Designing a minibinder against a Vibrio SixA family phosphatase

The surface this binder covers is made of helices and neighbouring loops on a SixA phosphatase family protein from Vibrio. It mixes aromatic and aliphatic side chains with exposed backbone and a few arginines. The binder is a helical, 90-residue miniprotein that meets it with its second and third helices.

Target sequence: MKATMLKLTLLRHAKSSWDYPWLEDFLRPLNARGYRQVVNLTDDFPEDVDEIWCSPAVRAYTSIQGVLRDKPELELKLKDAIYEASARALIEMLKDGGTLKHIVLVGHNPGLEELACQLTDSEVRMKTAHAALLELECGNWSELRAGTARLIRLYRPEI

Starting binder: MKKKTKKEVKKEIKKVKKEIEKVKAKIEAVVDKRRAKGEKLNKKEQKELAKLLRELYVLFLELFEAYQQTGKDNSDDEFADYKKKVLAVI

Predicted complex (target, then binder):
Amino acid sequence: MKATMLKLTLLRHAKSSWDYPWLEDFLRPLNARGYRQVVNLTDDFPEDVDEIWCSPAVRAYTSIQGVLRDKPELELKLKDAIYEASARALIEMLKDGGTLKHIVLVGHNPGLEELACQLTDSEVRMKTAHAALLELECGNWSELRAGTARLIRLYRPEI
Amino acid sequence: MKKKTKKEVKKEIKKVKKEIEKVKAKIEAVVDKRRAKGEKLNKKEQKELAKLLRELYVLFLELFEAYQQTGKDNSDDEFADYKKKVLAVI
Repeated sequence: MKATMLKLTLLRHAKSSWDYPWLEDFLRPLNARGYRQVVNLTDDFPEDVDEIWCSPAVRAYTSIQGVLRDKPELELKLKDAIYEASARALIEMLKDGGTLKHIVLVGHNPGLEELACQLTDSEVRMKTAHAALLELECGNWSELRAGTARLIRLYRPEI
Repeated sequence: MKKKTKKEVKKEIKKVKKEIEKVKAKIEAVVDKRRAKGEKLNKKEQKELAKLLRELYVLFLELFEAYQQTGKDNSDDEFADYKKKVLAVI
């Protein structure tokens, strides 16, 4: 029997705008480049995703909407705990992945980049709108810990 | 993305802007009452604002895509200028 590998895709939200200082950080929008990144990332994104776990920050929510539009059956869950979460907090949350085979987590740096580095035990740099596809060495989400993943591909949107 | 005629693109832009104005009006209803009194939004109002801004920013994505379909050199600037005007009153 072939072992089924769990997959985790880490998506850093697209480029946001700082032109609206009266808006709280939670509500900050994407800038024009960020919208272009969203369009481009939709064209080349990991396949066979079971569920999306997304920060409720509006810039993160917006960043995944192109992918959701193309796959409306795909469930998106807003998880307050992702907003500005540390790598440790994200690992603990991911242990609740249950029977899902491929989770996309939409979040923020520096925690997201640190998570990628810790899980792969390597240097991973994540710019805005980058998606890191990780393959997990563990058979259950509850066993997730540092050093249990490999980076399969870093998806980068065109310019 | 499905190819559209210039007439279809212009109609789509107008439709999306009309939807944006509807959401903008809802946002103004949430914020203007408190702003007139010099008060901060309470927790319920903050959640409603976040919900409305998620709707607005998705409509901005639709508008951005429609502007890209015009093929005009200045479409990014037109989108950015419109977005700035909408957000300036929020």

Every structure here was modelled, and every change in binding is a prediction, not a measurement. A script chose the swaps, all in the binder, and each mutant was built on and compared with the current lead, initially the starting design.

The first mutant combined V58L and E65I, and predicted binding was about the same. Leucine lay against the target's Y61 and Q65, as valine had. Isoleucine kept contact with the target's V39 but gave up the salt bridge to its R69. The binder's E62 picked up that bridge, which may have covered the loss. The lead stayed as it was.

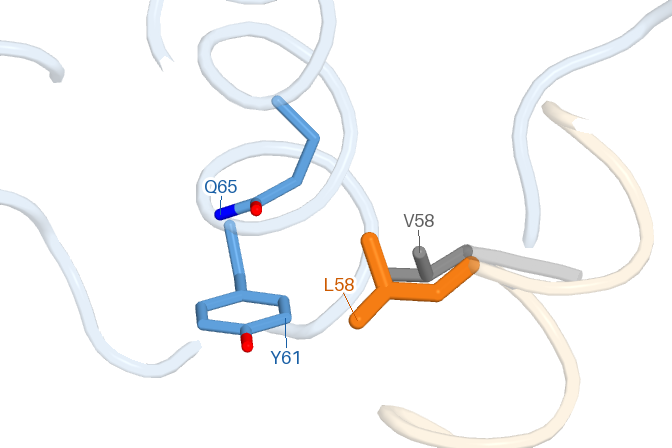
V58L beside the target's Y61 and Q65, with the old side chain in gray, the new one in orange and target residues in blue. The close-ups each come from a single predicted structure, whose polar contacts are dashed; the text follows the consensus of the predictions, so the two can differ.

F60Y with F79S made a poorer predicted binder. Both phenylalanines had rested on the target's Y35. Tyrosine still did, but serine made no lasting contact, and the binder's K83 and L87 lost their packing on the target's Y35 and P29, respectively. Removing the ring at 79 is a plausible cause, though the swaps were not separated.

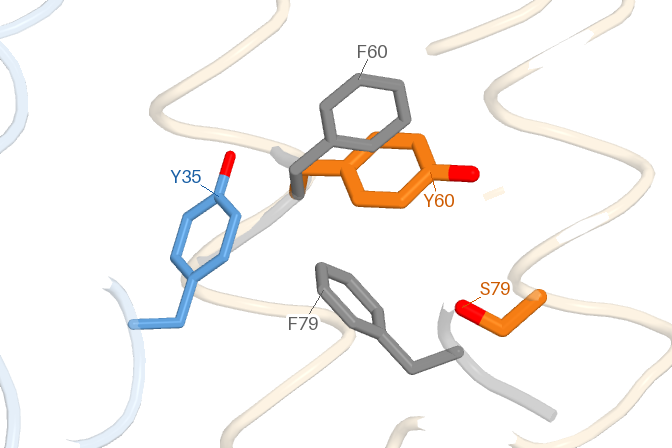
F60Y and F79S with the target's Y35.

A50I scored above the lead in predicted binding. Alanine in the second helix already touched the target's F26, and isoleucine kept that partner, probably covering more of the ring with its larger hydrophobic side chain. Elsewhere, the binder's F64 gained the target's A32, while K83 drew away from the target's Y35. This mutant became the current lead.

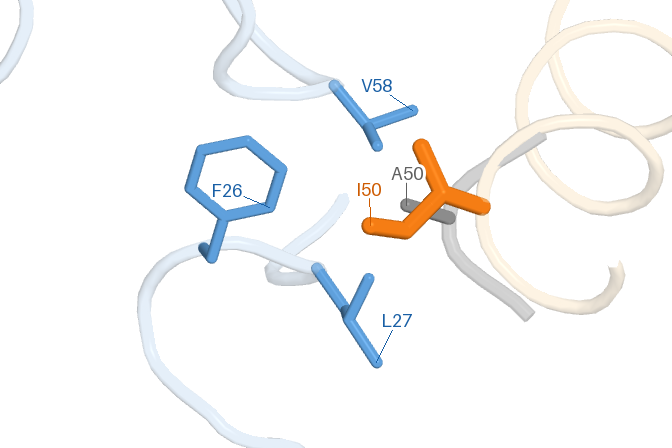
A50I with the target's F26, L27 and V58.

Pairing F60D with D76E left predicted affinity essentially level, and neither was kept. Aspartate at 60 still touched the target's Y35 despite having no ring. Glutamate at 76 preserved the salt bridge to the target's R36 but no longer lay against its A32. The binder's Y57 and K83 each lost a hydrogen bond, perhaps offset by new packing on the target's L27 and P29.

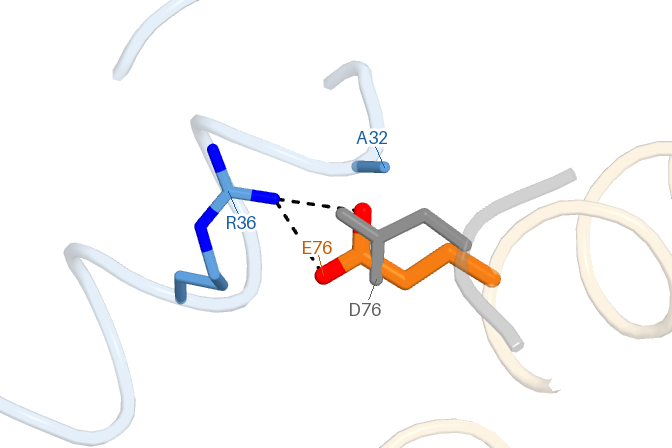
D76E with the target's A32 and R36.

V58I made no real difference to predicted binding. Isoleucine reached the target's Y61 as well as Q65, while the binder's F64 slipped off the target's A32. This position seemed to accept similar aliphatic side chains without rewarding extra size, and valine stayed.

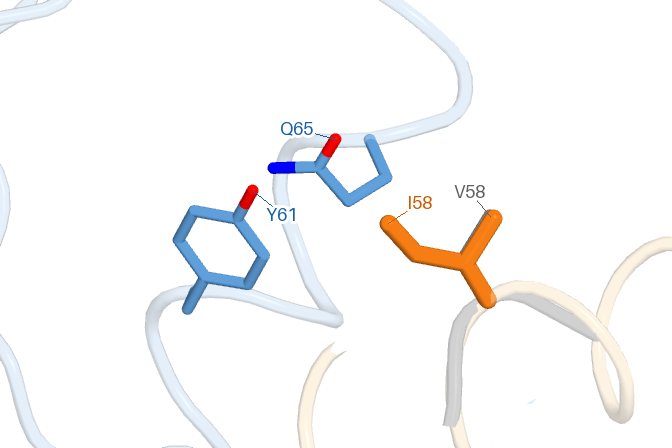
V58I with the target's Y61 and Q65.

With L49F and E65K, predicted affinity again hardly moved, so the lead was unchanged. Phenylalanine settled against the target's L27, which leucine had only grazed. Lysine kept contact with the target's V39 but put a positive charge near its R69. Once more the binder's E62 took over the salt bridge, suggesting that it can stand in for E65.

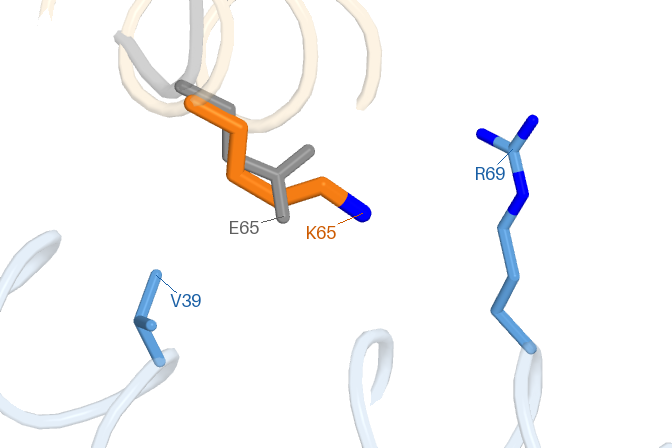
E65K with the target's V39 and R69.

Predicted binding was weaker with L87H. Leucine, late in the third helix, had nestled against the target's Y20 and P29, whereas histidine reached only Y20. The binder's Y57 also lost its hydrogen bond to the backbone of the target's L27. A flat, polar ring probably fits this nonpolar spot less well.

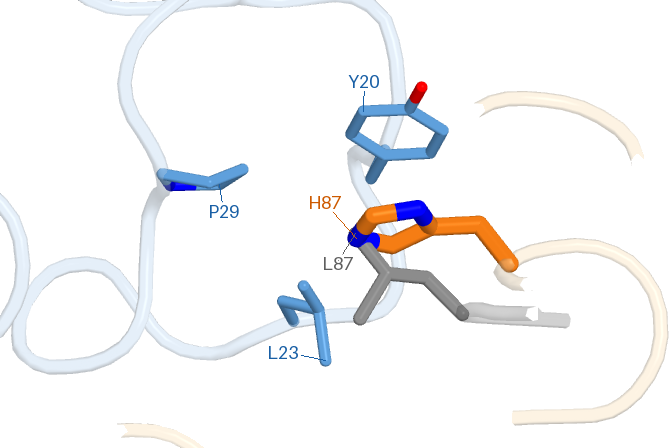
L87H with the target's Y20, L23 and P29.

L49F on its own was about as good a predicted binder as the lead. The ring again made fuller contact with the target's L27, and nothing else shifted. The added contact brought no evident benefit, and the swap was left behind.

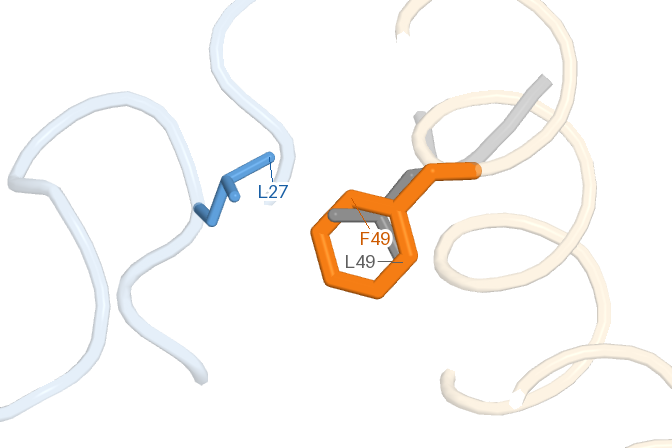
L49F with the target's L27.

D76G together with F79N scored far below the lead in predicted binding, and the mutant could not be placed on the target with confidence. In the lead, D76 formed a salt bridge with the target's R36, and F79 lay on its A32 and Y35. These swaps removed both the charge and the ring, and glycine may also have loosened the third helix. Their separate shares are unknown.

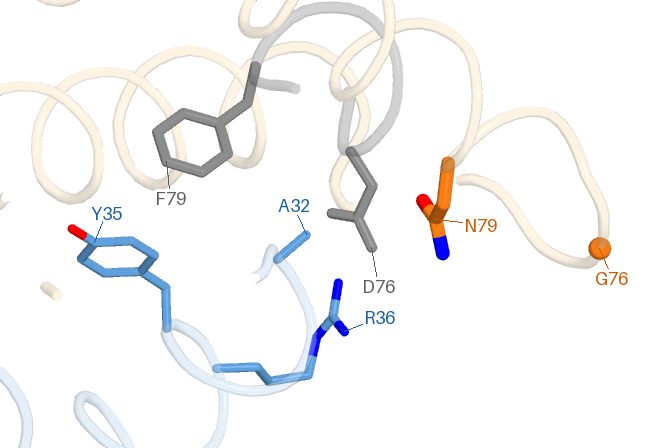
D76G and F79N, laid onto the earlier design's pose, with the target's A32, Y35 and R36.

L87K gave much lower predicted affinity. Lysine left the target's P29 and lay along its D19, Y20 and W22, hydrogen bonding to the backbone of D19. The binder's K83 lost its hydrogen bond to the target's Y20. As with histidine, new chemistry apparently could not replace leucine's hydrophobic fit between tyrosine and proline.

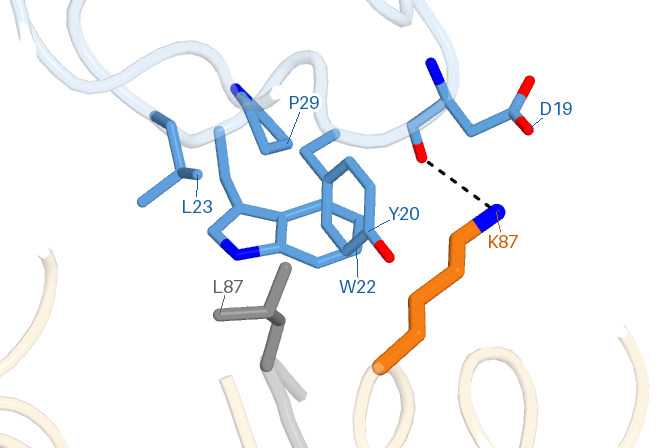
L87K with the target's D19, Y20, W22, L23 and P29.

F64Q was a far poorer predicted binder. From the second helix, phenylalanine had spanned the target's A32, Y35, R36 and V39, and glutamine retained only Y35. A broad ring can cover both nonpolar side chains and the carbon stem of an arginine, which a narrower, polar amide presumably cannot match.

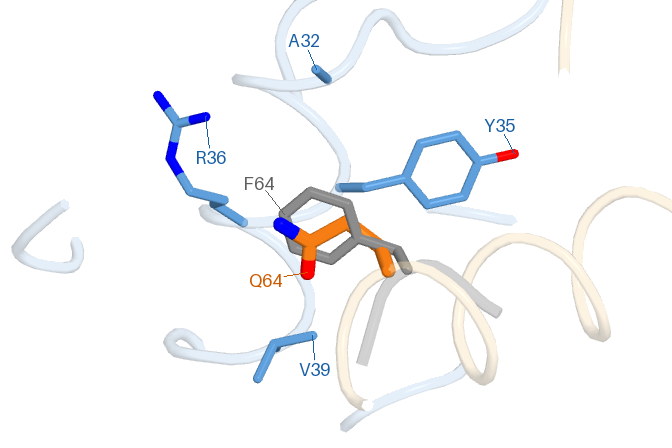
F64Q with the target's A32, Y35, R36 and V39.

When L61R was combined with L87M, predicted binding was much weaker. Leucine at 61 had sat among the target's Y35, V38 and Q65. Arginine kept only Y35 and brought its charge close to the target's R69. Methionine at 87 still touched the target's Y20 and P29, so arginine is the likelier culprit, although neither was tested alone.

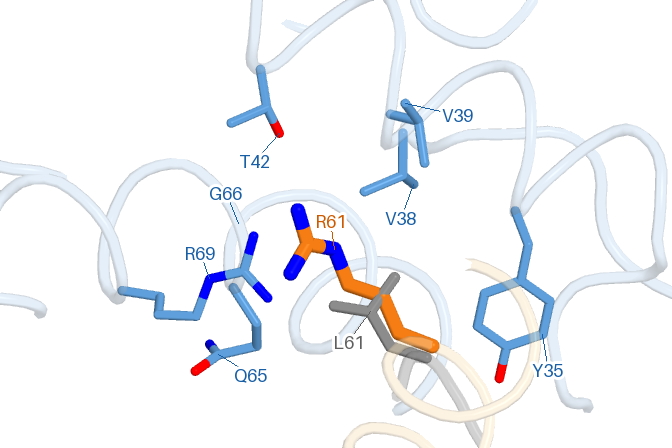
L61R with the target's Y35, V38, Q65 and R69.

K83R lowered predicted affinity. Like lysine, arginine hydrogen bonded to the target's Y20 and the backbone of its L30, and it added contact with N31. However, the binder's L87 came off the target's P29. The bulkier tip may have disturbed that neighbouring fit.

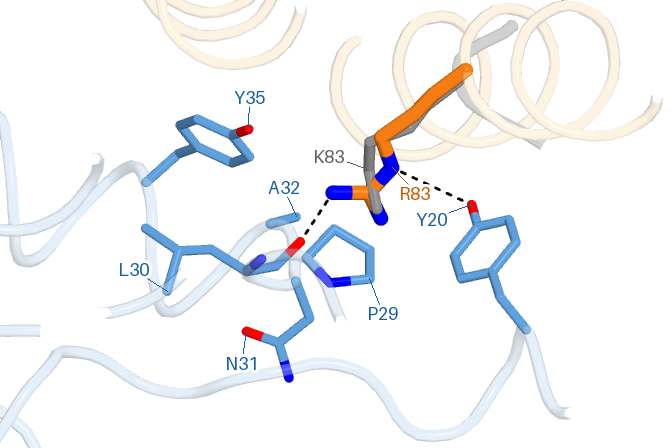
K83R with the target's Y20, P29, L30 and N31.

A80E with I90V made a better predicted binder. Alanine at 80 had only brushed the target's Y20. Glutamate reached its N31 and A32 and hydrogen bonded to the A32 backbone, a natural role for a carboxylate at the start of a helix. Valine, at the binder's tail, touched the target's L23 as isoleucine had, and the binder's K84 gained a backbone hydrogen bond with the target's Y20. The contacts point toward glutamate without isolating its effect. Both swaps joined A50I in the current lead.

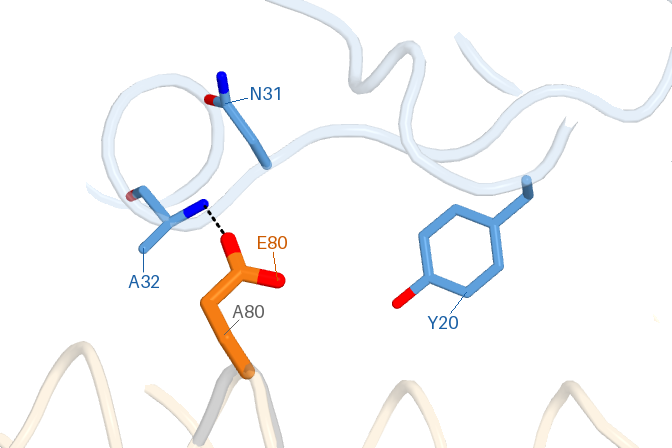
A80E with the target's Y20, N31 and A32.

F64M plus L87G fell far below this lead in predicted binding. Methionine kept phenylalanine's partners, the target's A32, Y35, R36 and V39. Glycine scarcely reached the target's Y20 and W22 and lost P29, while the binder's Q68 lost its hydrogen bond to the target's R36. Emptying position 87 fits the earlier losses there, but methionine may have contributed too.

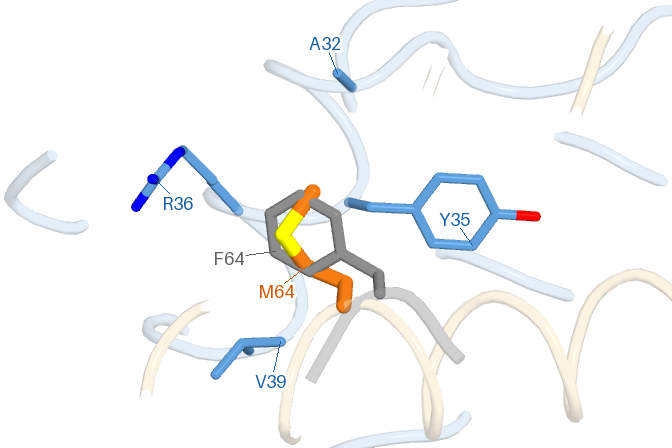
F64M with the target's A32, Y35, R36 and V39.

K33P left predicted binding about where it was and was not adopted. The position lies in the first helix, and neither residue made steady contact with the target. Proline can disrupt a helix, so this result says little about its cost to folding.

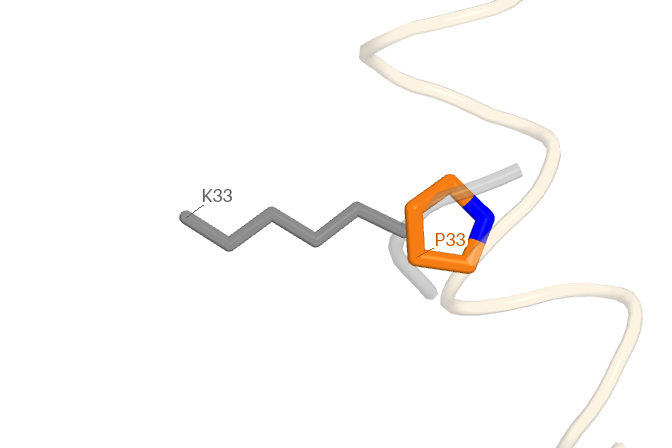
K33P, with no target residue close enough to draw.

Predicted affinity was far lower with F60I. Isoleucine still touched the target's Y35, but the binder's Y57, F64 and Q68 lost interactions with the target's Y35, A32 and R36, respectively. Losing the ring is an incomplete explanation, since aspartate was tolerated here alongside D76E. Isoleucine's branching near the backbone may have disturbed the helix, though the contacts do not settle this.

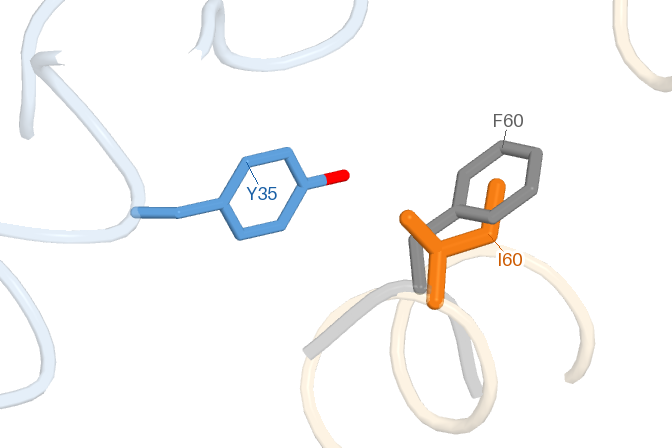
F60I with the target's Y35.

The best design overall carried A50I, A80E and I90V. It was a far better predicted binder than the start, with a confidently modelled interface.

Final binder: MKKKTKKEVKKEIKKVKKEIEKVKAKIEAVVDKRRAKGEKLNKKEQKELIKLLRELYVLFLELFEAYQQTGKDNSDDEFEDYKKKVLAVV

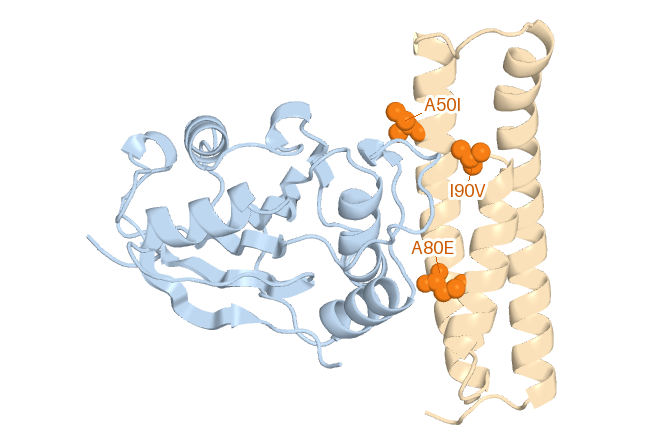
The final complex, with the target in pale blue, the binder in pale orange and side chains that differ from the start as orange spheres.

The predictions favor a hydrophobic centre around the target's Y35, supplied by the binder's F60, L61, F64 and F79, with leucine at 87 against the target's Y20 and P29 and isoleucine at 50 on its F26. Among polar residues, they favor lysine over arginine at 83 and probably glutamate at 80, facing the target's backbone, along with an acid at 76 for its R36. The binder's R54 and Y57 also bond to the target's backbone but were never varied. Binder positions 49, 58 and 65 appear forgiving. The swaps to avoid are polar ones at 64 or 87 and isoleucine at 60, and, on the evidence of paired swaps only, arginine at 61, glycine at 76 or 87, and small polar residues at 79.